Designing a minibinder against a Lewinellaceae four-helix bundle protein

The surface that the binder covers is a long, mostly helical face of a four-helix bundle protein from Lewinellaceae. Leucines and aromatic side chains lie there among polar residues, lysines and arginines. The binder has 75 residues and three helices.

Target sequence: MTINNLPKYELYEEGSQIRRSSKSVKSTLVEGYGRRQYKQDFVKFLIYSLASNDETIDHLENLYRTKSLKEVQIYEDLHKRLITLGKKLNLFLQSVEKYHRSIK

Starting binder sequence: QNFSSEEDITLDQLIDAFSKHGPNASPEYIRDVAEELKDFLDMQVMLGEALETGNPEEGAREILEMMRRRRRARQ

Computed backbone of the complex, before any changes:
Amino acid sequence: MTINNLPKYELYEEGSQIRRSSKSVKSTLVEGYGRRQYKQDFVKFLIYSLASNDETIDHLENLYRTKSLKEVQIYEDLHKRLITLGKKLNLFLQSVEKYHRSIK
Amino acid sequence: QNFSSEEDITLDQLIDAFSKHGPNASPEYIRDVAEELKDFLDMQVMLGEALETGNPEEGAREILEMMRRRRRARQ
Repeated sequence: MTINNLPKYELYEEGSQIRRSSKSVKSTLVEGYGRRQYKQDFVKFLIYSLASNDETIDHLENLYRTKSLKEVQIYEDLHKRLITLGKKLNLFLQSVEKYHRSIK
Repeated sequence: QNFSSEEDITLDQLIDAFSKHGPNASPEYIRDVAEELKDFLDMQVMLGEALETGNPEEGAREILEMMRRRRRARQ
């Protein structure tokens, strides 16, 4: 079983990491929505979602730096969109912090 | 089934969350914000899948085209 050489391992590992972090943005948001009646639970999972988006940005930057993603225009467009998603998640978090009332 | 959709949140759920647990805003504004957020969330899933295949340029191009088509269809 020697089909996994070093470059293939690095690509698989980077792909696995970005896939996991990108899916986590949605899965933590789903969990927060399910607990939306309780402000602190909802806020907690929105924070996790924002952190997962930050991790995805870091992974994308690494793929570009290592030339696994080479086209600068594609990289810049995706990077801008991920930054924009982070801003939207943060505004959502701030809105929940400001307007949400917990159910006891 | 509010929690049966594993790892996915729907547009209606985003609208519900903004309406009930966010600022008082017009239904049009809330829907616009929810639709944009949904598009970016879907982009996230597609990005993870594209990088798993090892062809990030082609996958990323398809994602960007899909996002443009969704925005045009709403406007």

All structures and changes in binding here come from computation, with nothing measured. Each step edits the baseline, meaning the best binder so far, and is compared with it.

1. Q: What does V45E do in the binder's second helix? A: Predicted affinity falls. V45 rests against target K26, and although glutamate could pair with lysine, the variant has no reliable placement. Valine may suit the hydrocarbon stem of that lysine better.

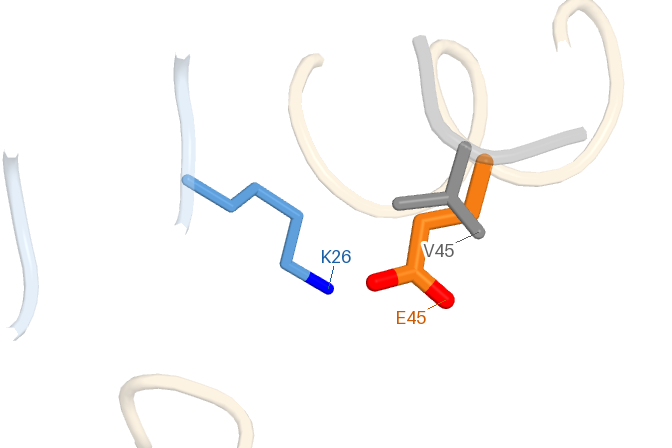
V45E laid onto the baseline pose near target K26, with the old side chain gray, the new one orange and target residues blue. In every panel, a dashed line is a polar contact in that particular model; the text counts only contacts that most of the models share.

2. Q: What about E57A, in the third helix? A: Predicted affinity holds about steady, so the baseline stays. E57 lies against target L69, K70 and E71, hydrogen-bonding to the backbone of the last two. Alanine only grazes L69, E71 and I74, and binder I9 loses touch with target Y33. Those hydrogen bonds seem dispensable.

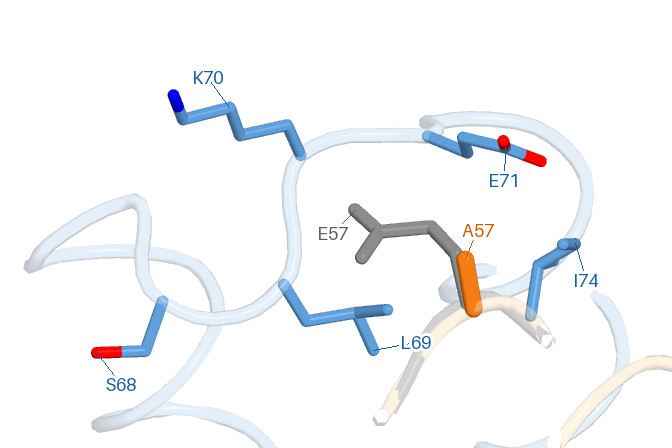
E57A beside target L69, K70, E71 and I74.

3. Q: How does L64K, in the same helix, fare? A: Predicted affinity falls sharply. Leucine nestles against target D77, L78 and R81, while the lysine variant finds no dependable pose. A positive charge is probably unwelcome beside L78 and R81, even with D77 nearby.

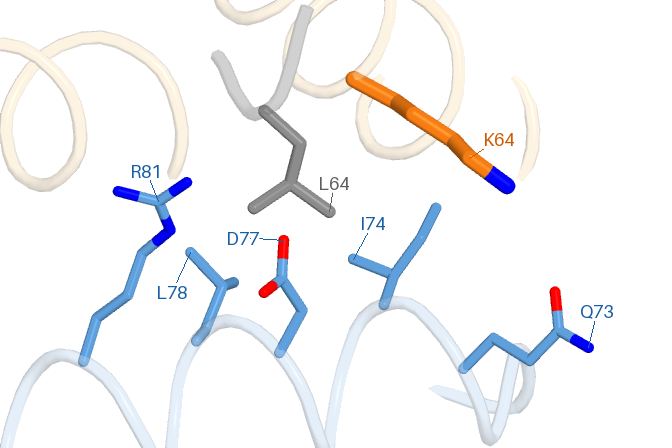
L64K among target D77, L78 and R81.

4. Q: And L64K together with F18L, in the first helix? A: The pair lowers predicted affinity. Besides changing position 64, it removes the ring that meets target F92. The drop is smaller than with L64K alone, but both complexes are too uncertain to say why.

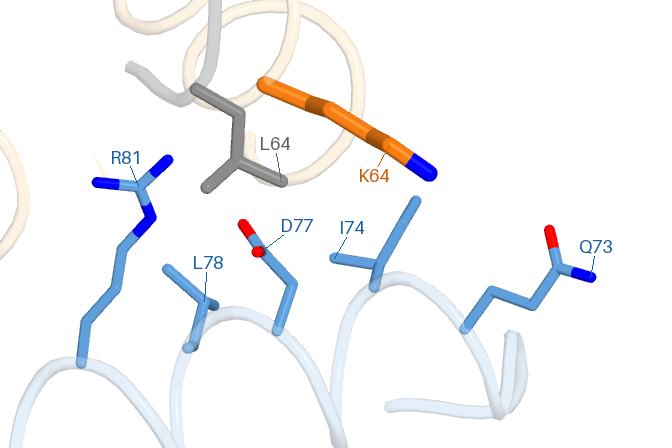
L64K, from the paired edit, near target D77, L78 and R81.

5. Q: What follows from two loop edits, I9L and G22Y? A: Predicted affinity drops. I9 touches target L29 and Y33, while G22 brushes target S95 and Y99. One edit moves a branch point and the other adds a ring to a flexible spot. Either could disturb the fit, and the new contacts are uncertain.

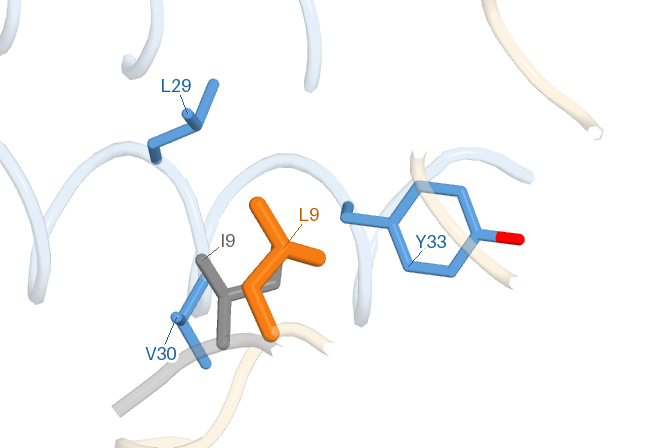
I9L near target L29, V30 and Y33.

6. Q: What happens with E36D and M67V, in the second and third helices? A: Down goes predicted affinity. E36 forms a salt bridge with target K88, and M67 leans on target R81. Both replacements are shorter and may fail to reach, though no trustworthy pose confirms this.

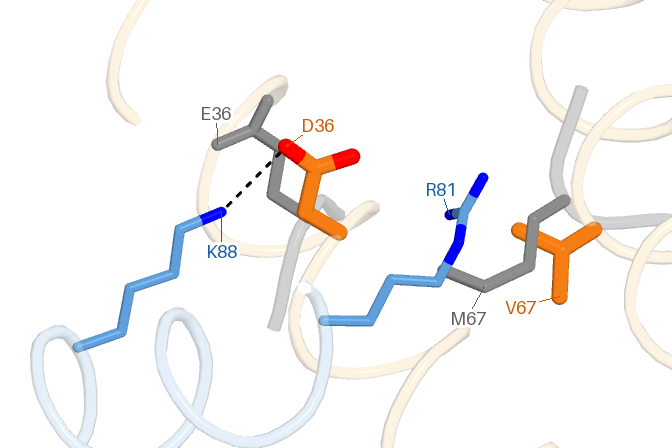
E36D and M67V with target K88 and R81.

7. Q: What does P23I do to the loop after the first helix? A: It brings a large fall in predicted affinity. Proline sits against target Y99, and the variant cannot be placed with confidence. Isoleucine is also nonpolar, so the missing feature may be proline's ring, which restrains the backbone.

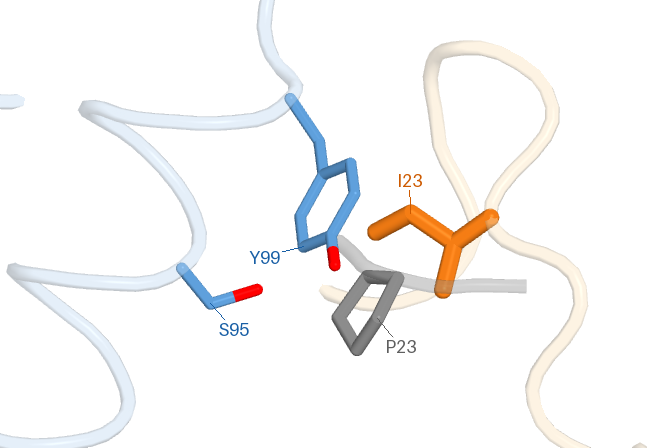
P23I laid onto the baseline pose beside target S95 and Y99.

8. Q: How about F40W, in the second helix, with E57P? A: Predicted affinity declines, with no secure pose. F40 contacts target R81, T84, L85 and K88, where tryptophan may be too bulky. Proline removes the side chain that bonds to the target backbone, but so did alanine, harmlessly. Any cost at 57 would more likely come from backbone strain.

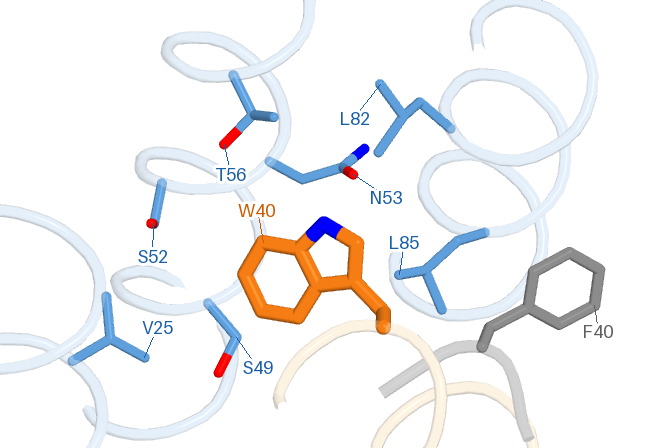
F40W near target S52, N53, T56, L82 and L85.

9. Q: What comes of P23W and G54F, both in loops? A: Predicted affinity falls steeply, and the placement becomes unclear. The proline against target Y99 is replaced again, and a glycine that skims target L11 gains a ring. Both loops may depend on their original backbone shapes, but the two effects cannot be separated.

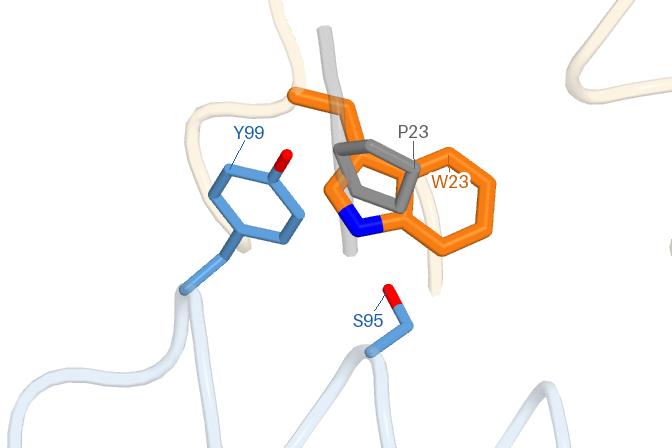
P23W laid onto the baseline pose near target S95 and Y99.

10. Q: What do L41E and G48N do in the second helix? A: The fall in predicted affinity is large. L41 lies on target K26 and L29, and G48 passes close to target I18, R19 and S22. With no firm pose, we can only suspect a buried charge at 41, crowding at 48, or both.

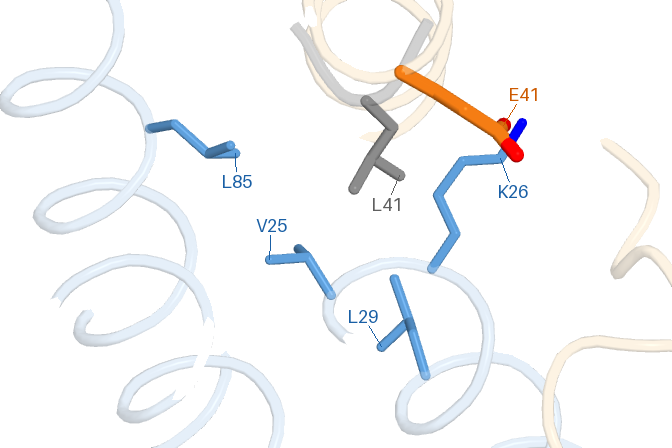
L41E laid onto the baseline pose among target V25, K26, L29 and L85.

11. Q: What about the loop edit G22F? A: Predicted affinity falls. Glycine makes only glancing contact with target S95 and Y99, and phenylalanine yields no convincing replacement contacts. As with tyrosine in step 5, the loop may miss glycine's freedom to turn.

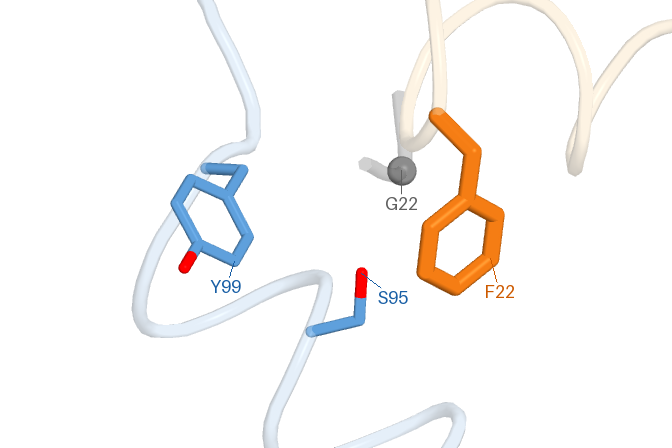
G22F beside target S95 and Y99.

12. Q: How do D42E and E52D, in the second helix, turn out? A: They cut predicted affinity heavily, leaving the pose in doubt. D42 forms a salt bridge with target K26, and E52 with target R19. Both charges are kept, which suggests that reach matters for at least one of these pairs.

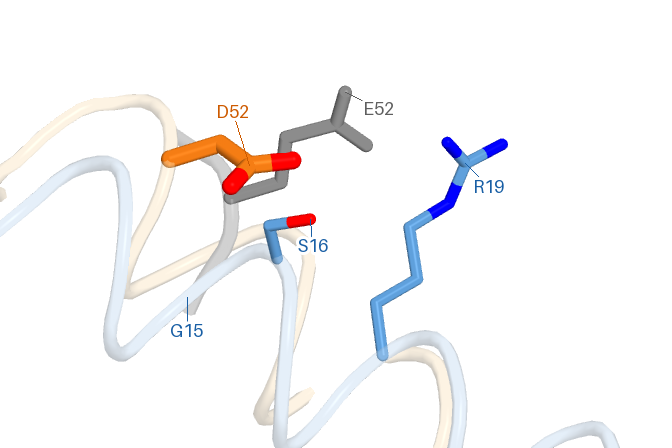
E52D laid onto the baseline pose near target G15, S16 and R19.

13. Q: What if P23I is combined with E36K? A: Predicted affinity is lower. Proline no longer meets target Y99, and the acid that pairs with target K88 becomes a like charge. Yet the loss is milder than with P23I alone, a difference the unreliable poses leave unexplained.

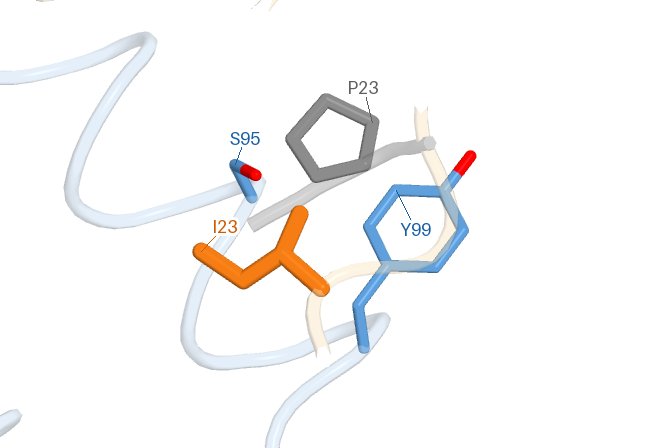
P23I, from the paired edit, laid onto the baseline pose near target S95 and Y99.

14. Q: What does G48W do in the second helix? A: Predicted affinity plunges, and no clear pose emerges. Glycine lets the helix pass close to target I18, R19 and S22. Taken with step 10, this suggests there is little room for a side chain.

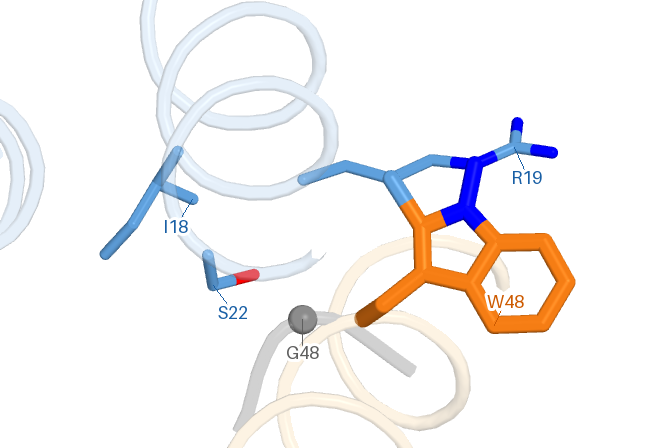
G48W against target I18, R19 and S22.

15. Q: And M43Q, in the second helix, with E57K? A: Predicted affinity slips below the baseline. M43 contacts target R81 and L82, where a polar amide may pack less well. Lysine at 57 could also be repelled by target K70. The new arrangement is uncertain, and neither edit can be singled out.

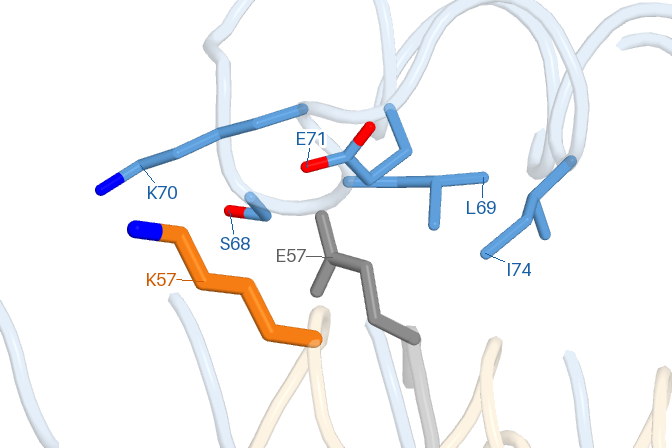
E57K laid onto the baseline pose beside target L69, K70 and E71.

16. Q: What do H21F and V33L, in the first and second helices, bring? A: Predicted affinity rises, and both edits enter the baseline. H21 touches target R36, F42 and H100, hydrogen-bonding to H100. F21 gives up that bond but keeps those neighbours, adds target V96 and makes a backbone hydrogen bond with target S95. Neither V33 nor L33 steadily touches the target. Elsewhere, binder L41 gains target L85 and binder P56 gains target L11. Better nonpolar packing is a plausible cause, but the credit belongs to the pair.

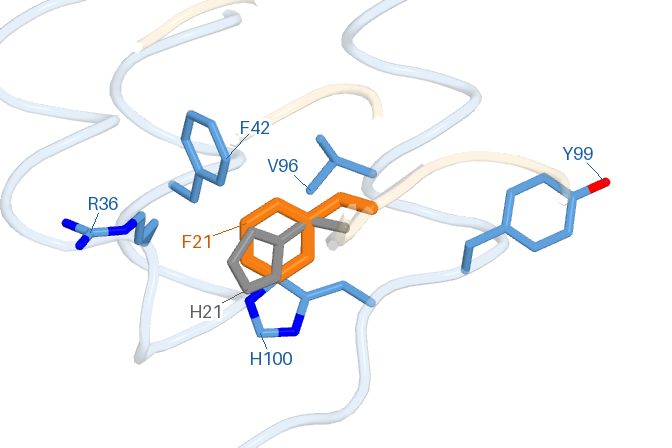
H21F among target R36, F42, V96 and H100.

17. Q: What does F21Q do at that first-helix position? A: Predicted affinity falls a long way. Glutamine loses the ring's contacts with target R36, F42, V96 and H100, along with the bond to S95, and touches only target F92. Binder L41 also leaves target L85. The site appears to prefer a ring to a flexible amide, and F21 stays.

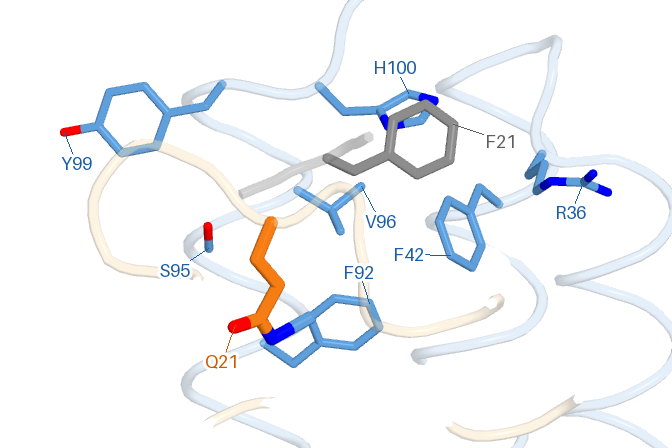
F21Q near target R36, F42, F92, V96 and H100.

18. Q: What happens with Y29F, in the second helix? A: Predicted affinity rises greatly, and the edit is kept. Y29 has no lasting target contact, whereas F29 settles against target K88 and F92. The pose shifts: binder L14 reaches target F45, binder A17 moves from target Y33 to F42, and binder D16 loses its salt bridge with target R36. Shedding the hydroxyl probably makes the ring easier to bury.

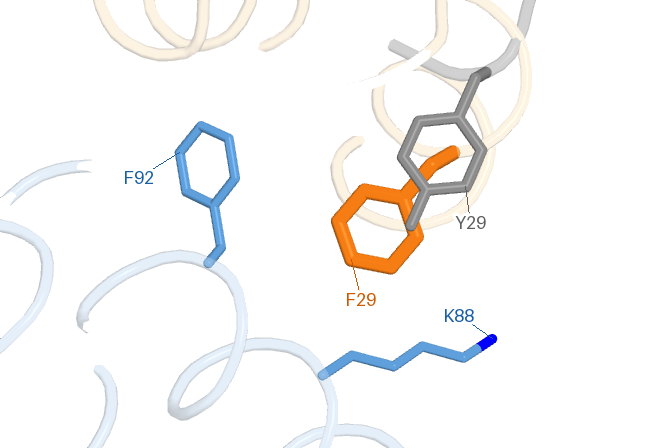
Y29F beside target K88 and F92, with the old binder laid onto the new pose.

The best design overall carries H21F, Y29F and V33L. Its modelled interface is confident, and its predicted affinity is far above that of the start.

Final binder sequence: QNFSSEEDITLDQLIDAFSKFGPNASPEFIRDLAEELKDFLDMQVMLGEALETGNPEEGAREILEMMRRRRRARQ

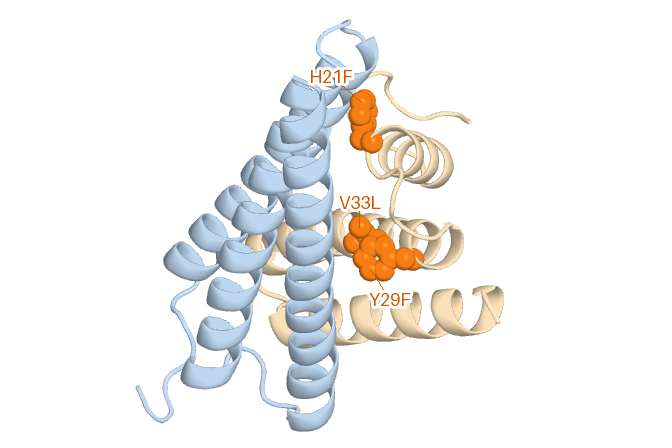
The whole final complex, with the target pale blue, the binder pale orange and side chains that differ from the start as orange spheres.

So what does this target want? The predictions favor nonpolar side chains over its aromatic patch. In the final pose, binder F21 meets target Y38, K39 and F42, and binder F18 meets target F42, F45 and F92. Binder F29 and L33 both lie against target K88 and F92. Farther along, binder F40, L41, M43 and L64 continue the nonpolar strip, with leucine clearly preferred to lysine at 64. Binder Q44 supplies hydrogen bonds to target S22, S52 and T56.

They also favor keeping binder E36 and E52 opposite target K88 and R19, though these were only edited in pairs, and keeping P23 and V45. Position 57 tolerates alanine. The edits to avoid, on these predictions, are bulky rings at G22 or G48, glutamine at 21, and new charges at nonpolar contacts, even when an opposite charge lies nearby.